The target is an ABM domain-containing protein from Colletotrichum.

Target sequence: MATVFQVTVHVHPRDVSRFLEASEPTIEKMKRESELMYFEMYQMHDSPGTIIWIEKWSEPVDWILKHQMTKDYYNDYFDATEPFYIKPRELKILSPLGPRYAYQKS

Starting nanobody, numbered sequentially along the chain: QVQLQESGGGLVQPGGSLRLSCSASGSNFPGYDRGWYRQALGKQRELVANINSNGKAKYIDSVKGRFTISRDNAKNMVYLQMNSLKPEDTAVYFCNAGLRFFSSLSDGDDYWGQGTQVTVSS

In silico complex, binder last:
């Protein structure tokens, strides 16, 4: 029932720091949501302007559409970050395969 | 089940005005972006105006200053006031509701109305 989003954005390499700063207010609000189980952002090794992150939510996609993705702070995020995009943003919806295929050192 | 329904289309002379309405049933969309698109005969559907959940509106250049999008979240309504209409505005107009977060998916989460015809002719 958990849902995972993999998001990819493409910015000019010189704008990575500014993109991350623009993202921070929304990331902090998301971290306060009790349904967010995991969040981490990555920089692609051989493409410094390509930023990928994982969001894991404890709820199914239908719940997220109804309750989470309607939060006003996403408008602030997109208004602040879209000026940096050099290619369209990419989104993939994934399902966890269960505890046998997961590990996180506490 | 969520449904969007447009109304207010019709035949109007150049320079005239129309007000399109979009009602929604089955769900409340205060957090959604709402929009109007149009499709002229033989052309691809194009964005006309969008209004986000915070009430910020955007317009394509060809309608700027003539068209006004607005929303009434309490009534779950979206409006398009169309002034100074030109023959080039002739099209089927569709209302839309979607989440910005899912805009990069092909066609999964947006809701569309059936369309209302606007015809501007002398």

All structures and binding changes here are computational predictions, not observations.

The R100→W variant is predicted to lose affinity. In the starting design, R100 in the binder's CDR3 lies against target F78 and forms salt bridges with D79 and E82. Tryptophan keeps a large side chain but has no charge to offer these acidic helix residues, which probably explains the loss. The variant has no reliable pose, and the starting sequence remains the working design.

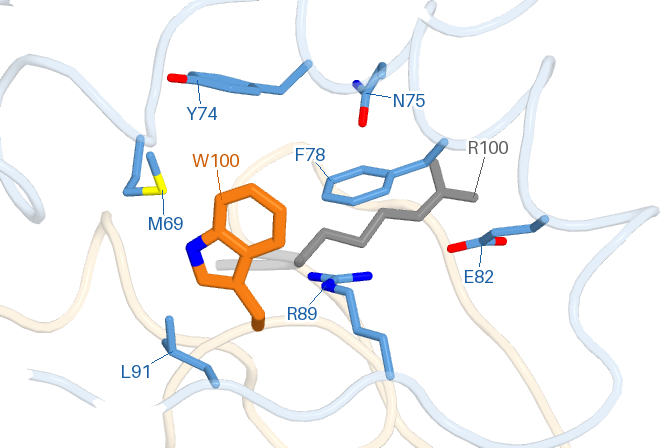
R100→W near target F78 and E82, with the old side chain in gray, the new one in orange and target residues in blue. The close-ups each come from a single predicted structure, whose polar contacts are dashed; the text goes by what most predictions agree on, which may be fewer bonds.

The variant with S53→V and L99→F looks, in the model, like a worse binder than the working design. Binder S53, in CDR2, hydrogen-bonds to target N75, while L99, in CDR3, rests against target M69. Valine cannot make that hydrogen bond, and phenylalanine may be too bulky. With the placement uncertain, neither mutation can be singled out.

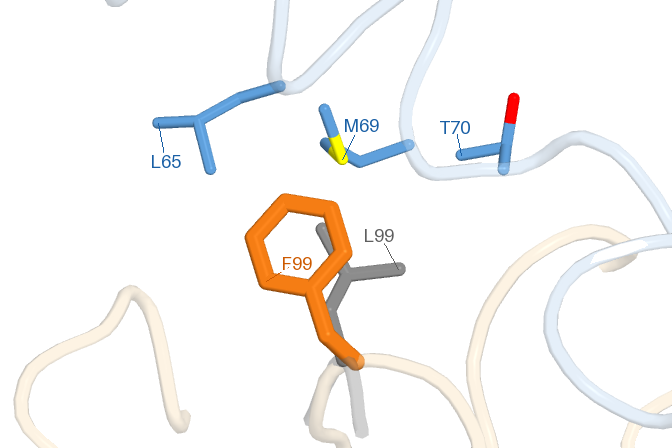
L99→F near target L65, M69 and T70, with the variant laid onto the earlier pose.

If S53→P and F101→I are introduced, binding is expected to weaken. Proline removes the hydroxyl that bonds to target N75 and constrains the CDR2 backbone. Binder F101, in CDR3, sits among target F5, E55, M69, Y74, F78 and L91, and its backbone hydrogen-bonds to R89. Isoleucine would fill less of this largely hydrophobic site, but no dependable pose shows which change matters.

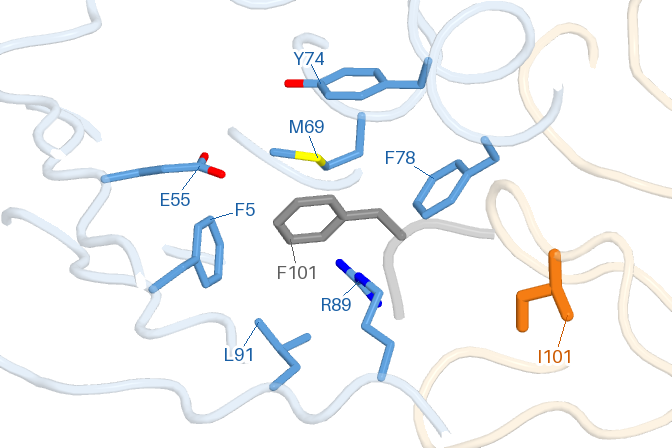
F101→I near target F5, M69, F78 and L91, with the variant overlaid on the earlier pose.

Built from the working design, the variant with G31→D, Y32→T and F102→Y is the weaker predicted binder. In the binder's CDR1, G31 grazes target T70 and Y32 leans on it. F102, in CDR3, meets target F5, L65, M69 and L91. Shrinking Y32, adding a charge beside it or bringing a hydroxyl into the nonpolar patch could each be costly, and the model cannot place this variant with confidence.

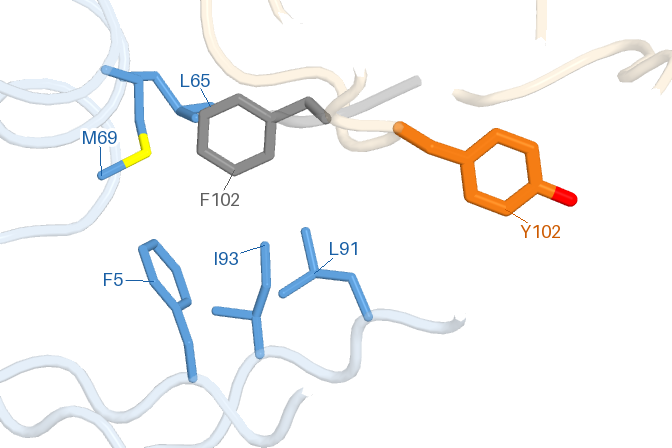
F102→Y near target F5, L65, M69, L91 and I93.

With N52→T, predicted affinity is essentially flat. Binder N52, in CDR2, only brushes target N75, and threonine makes no lasting contact. Elsewhere, binder N28 reaches target T70, binder N54 hydrogen-bonds to target D79, and binder L105 reaches target I93, without a net benefit. The mutation is not kept.

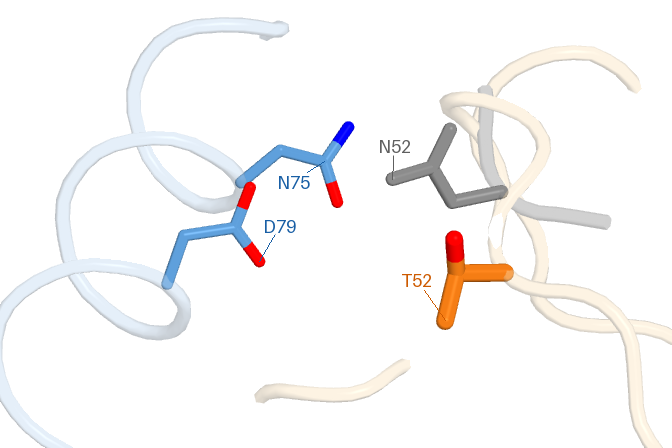
N52→T near target N75 and D79.

The variant with N54→R, F101→I and D109→Y is predicted to bind far more tightly than the working design. In CDR2, binder N54 hardly reaches the target, whereas R54 lies along target D72 and N75 and forms salt bridges with D72 and D76. In CDR3, Y109 settles against target L65 and I93, where D109 had no stable contact. I101 keeps target M69, F78 and L91 and the backbone bond to R89, but gives up F5, E55 and Y74. Binder F102 also loses target F5, and binder L105 loses target L91.

A positive charge by the acidic helix and a ring on the hydrophobic patch are both plausible sources of the gain, though their shares cannot be separated. Isoleucine is evidently acceptable at 101 in this setting, which casts suspicion on proline in the earlier pair. All three mutations enter the working design.

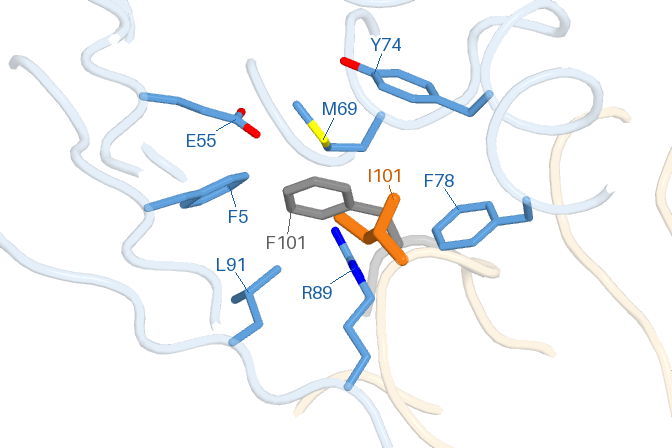
F101→I near target F5, M69, Y74, F78 and L91.

The S53→Y variant is computed to lose much of its affinity. It replaces the serine that hydrogen-bonds to target N75, and no convincing pose remains. Tyrosine also has a hydroxyl, but holds it much farther from the backbone. Together with the valine and proline variants, this suggests that the position needs a side chain that is both small and polar.

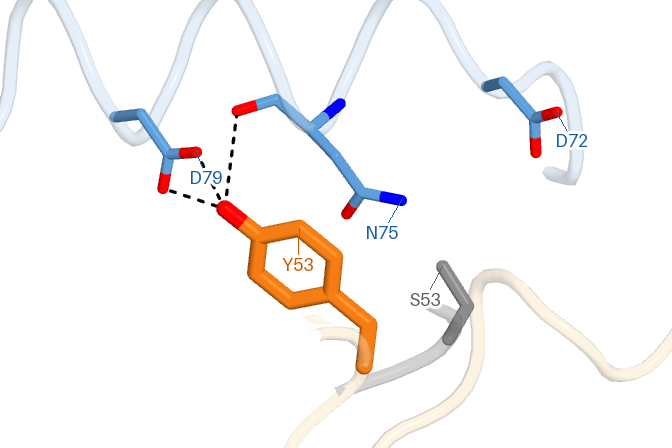
S53→Y near target D72, N75 and D79.

The F102→S variant looks like a much worse binder in the prediction. Binder F102 now covers target L65, L91 and I93, while serine makes no sustained contact. Binder L99 also loses target T70, and binder R100 loses its salt bridge to target D79. New salt bridges from binder K56 and K58 to target D79 and E82 do not compensate, suggesting that charge pairing cannot replace this hydrophobic contact.

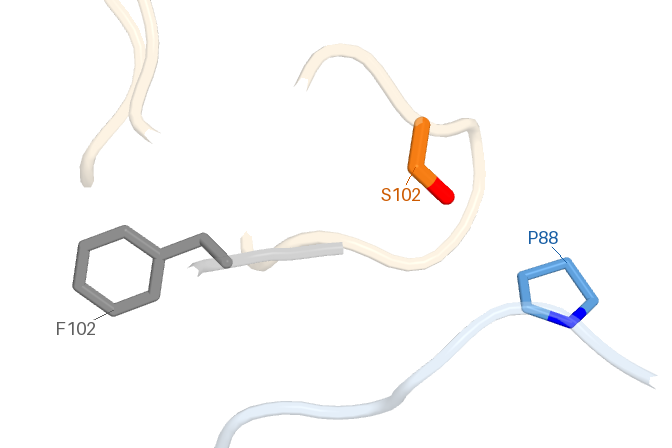
F102→S near target P88, with the old binder laid onto the new pose.

If L105→K is introduced into CDR3, binding is predicted to improve. Neither the leucine nor the lysine has a consistent target contact in this background. Nearby, binder S103 gains a hydrogen bond to the backbone of target R89, while binder F102 loses touch with target L91. The effect may be indirect, since these contacts do not clearly explain it. K105 joins the working design.

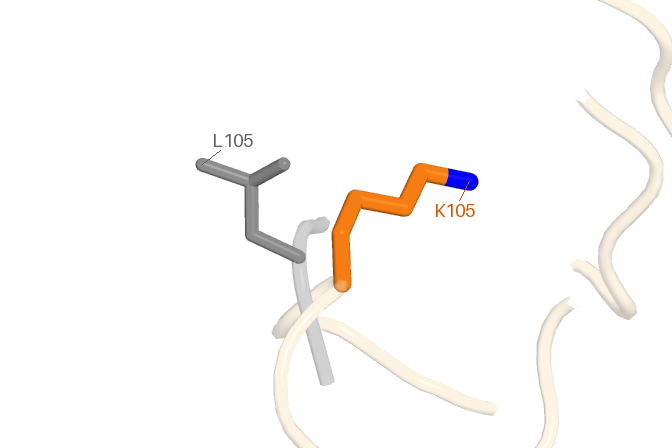
L105→K, with no target residue close enough to be drawn.

Made from the updated working design, the variant with G31→L, R54→G and Y109→D is by far the weaker binder in the model. Glycine removes the salt bridges from binder R54 to target D72 and D76. Aspartate puts a charge where Y109 covered target L65 and I93, and leucine adds bulk beside target T70. No trustworthy pose emerges. The result fits a role for R54 and Y109 without isolating either.

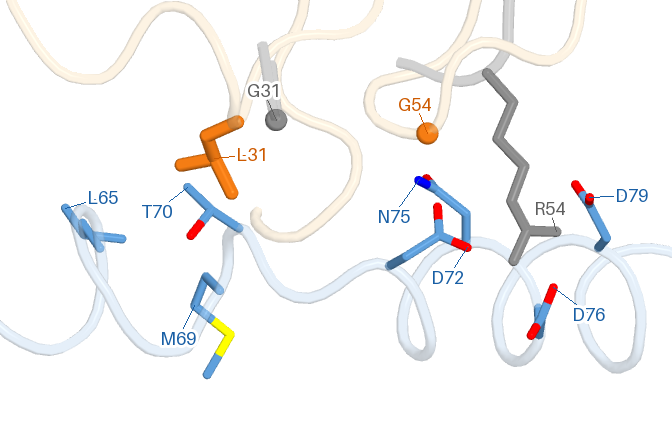
R54→G and G31→L near target T70, D72, N75 and D76.

With N52→Y, R54→E and R100→S, predicted affinity drops sharply. Binder R54 pairs with target D72 and D76, and R100 pairs with target D79 and E82 while hydrogen-bonding to N75. Removing these positive charges and adding a negative one probably repels the acidic helix. Tyrosine at 52 could also crowd target N75, but the pose is too uncertain to tell.

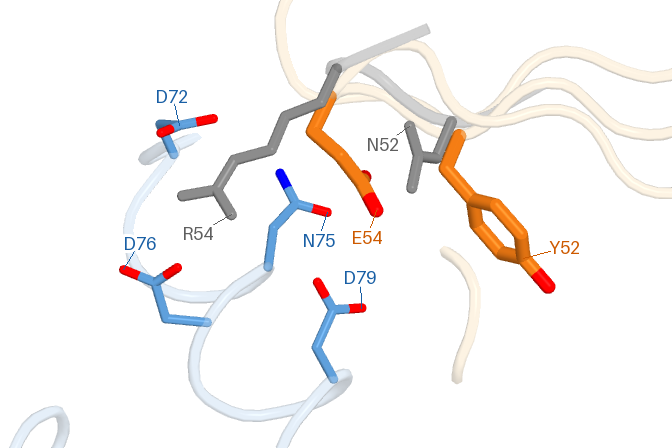
R54→E and N52→Y near target D72, N75, D76 and D79, with the variant laid onto the earlier pose.

The K58→E variant is expected to bind about as well as the working design. Binder K58, in CDR2, only skims target E82 at this stage, and glutamate has no persistent contact. Charge reversal appears tolerable at this edge of the interface, but the lysine stays.

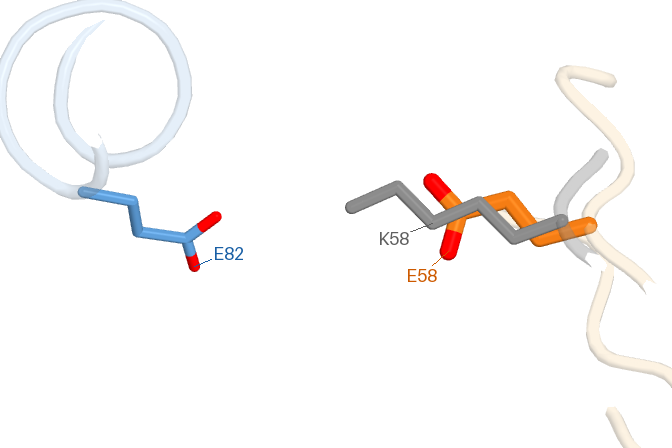
K58→E near target E82.

The variant with R54→Y and I101→V suffers a large predicted loss of affinity. Tyrosine cannot reproduce the salt bridges to target D72 and D76, and valine offers less surface than isoleucine to target M69, F78 and L91. Either could be responsible, and the model settles on no clear binding mode.

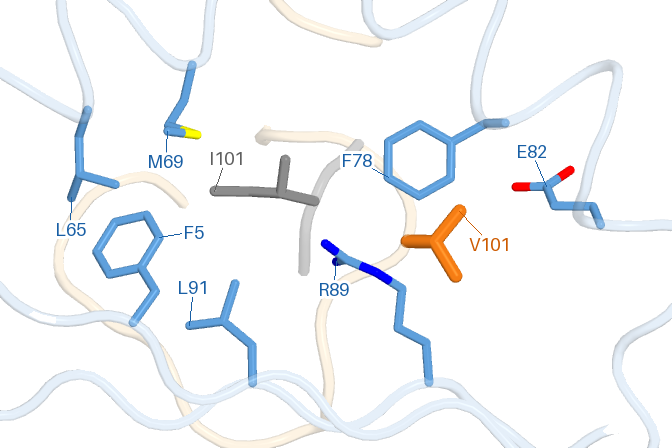
I101→V near target M69, F78 and L91, with the variant overlaid on the earlier pose.

The variant with P30→N and N52→T looks like a better binder than the working design in the model. Binder position 30, in CDR1, has no steady contact before or after, and T52 just brushes target N75, as asparagine did. Binder K56 gains a salt bridge to target D79, perhaps through a shift in the loops. N52→T alone was neutral in an earlier background, so the gain could come from P30→N or from context. Both mutations are carried forward.

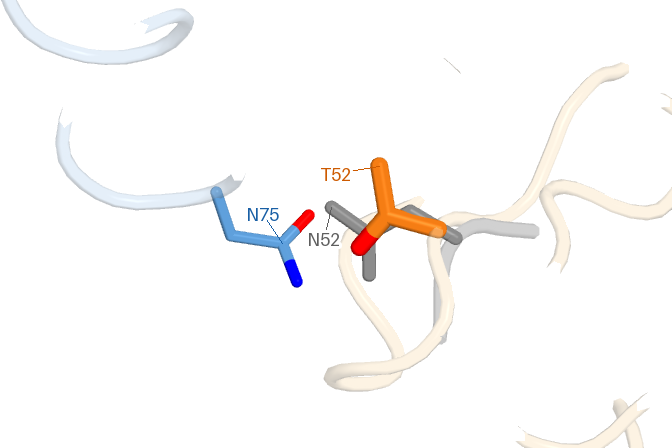
N52→T beside target N75.

If F102→R and S103→R are introduced, binding is expected to weaken greatly. Binder F102 lies on target L65, L91 and I93, a poor environment for a charge, and S103 hydrogen-bonds to the backbone of target R89, whose side chain is itself positive. The variant cannot be placed reliably. Arginine seems ill suited to this side of the site.

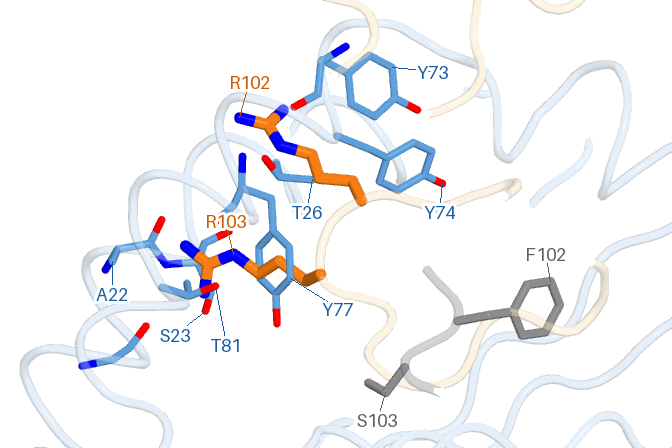
F102→R and S103→R near target F19, Y73, Y74 and Y77, with the variant laid onto the earlier pose.

Derived from the working design, the variant with G31→N, S53→G and R54→E is a much weaker predicted binder. It enlarges the residue next to target T70, removes the hydroxyl that bonds to target N75, and turns the partner of target D72 and D76 negative. No credible pose results. Repulsion is a likely contributor, as in the earlier R54→E variant, though neither tests that mutation alone.

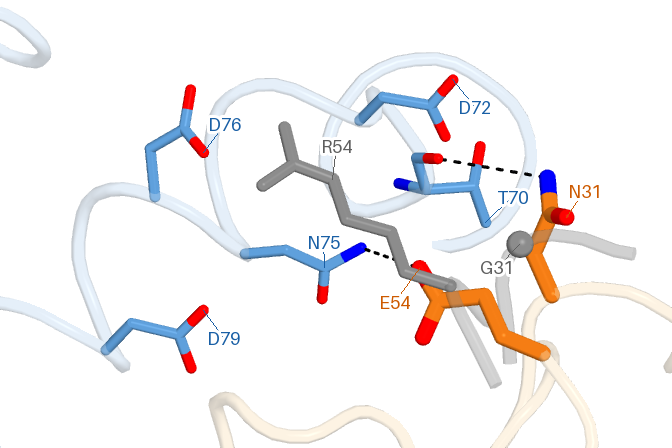
R54→E and G31→N near target T70, D72, N75 and D76.

With L99→A, predicted affinity falls steeply. Binder L99 spans target L65, M69 and T70, whereas alanine only grazes M69. The salt bridges from binder K56 and K58 to target D79 and E82 also disappear, as does the bond from binder S103 to the backbone of target R89. The leucine may therefore help seat the whole binder as well as covering hydrophobic surface.

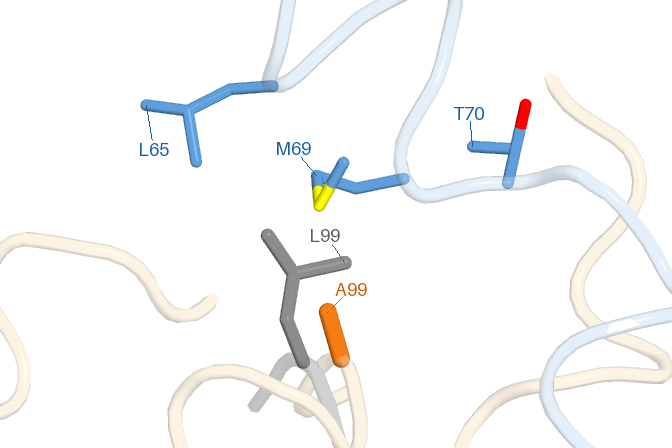
L99→A near target L65, M69 and T70.

The variant with Y32→F, K58→R and S103→R is predicted to bind far less tightly than the working design. Binder F32 still leans on target T70. R58, however, does not keep the salt bridge that K58 now makes with target E82, and binder K56 loses target D79. R103 has no stable contact, and binder S104 takes over the bond to the backbone of target R89. The lost polar contacts may explain the drop, but no single mutation can be blamed.

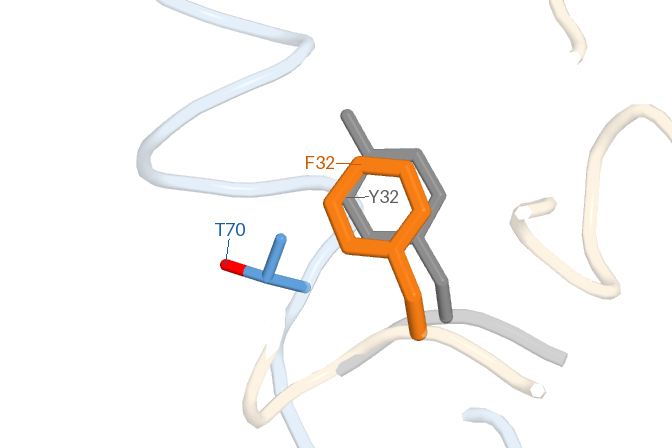
Y32→F beside target T70.

The best design overall carries P30→N, N52→T, N54→R, F101→I, L105→K and D109→Y. It is predicted to bind far better than the starting nanobody, with a confidently modelled interface.

Final sequence: QVQLQESGGGLVQPGGSLRLSCSASGSNFNGYDRGWYRQALGKQRELVANITSRGKAKYIDSVKGRFTISRDNAKNMVYLQMNSLKPEDTAVYFCNAGLRIFSSKSDGYDYWGQGTQVTVSS

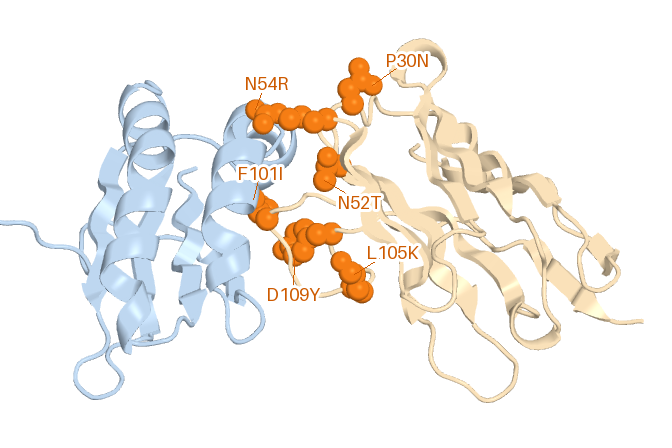
The final complex, with the target in pale blue, the binder in pale orange and side chains that differ from the start as orange spheres.

The predictions favor a binder that matches two kinds of target surface. The acidic helix calls for positive side chains, with binder R54 facing target D72 and D76, and binder R100 facing target D79 and E82. Binder K56 and K58 add peripheral salt bridges that appear less essential. A small polar residue, binder S53, suits target N75.

The hydrophobic surface formed by target L65, M69, F78, L91 and I93 calls for substantial nonpolar or aromatic side chains: leucine at binder position 99, isoleucine or phenylalanine at 101, phenylalanine at 102 and tyrosine at 109. Around it, binder Y32 rests on target T70, and binder S103 and the backbone of I101 hydrogen-bond to target R89.

The clearest things to avoid, each predicted from a single mutation, are small residues at binder positions 99 and 102, a bulky ring at 53, and trading the charge at 100 for an aromatic. Combined variants also argue, less directly, against replacing R54, returning an acid to 109, or putting arginine at 102 or 103.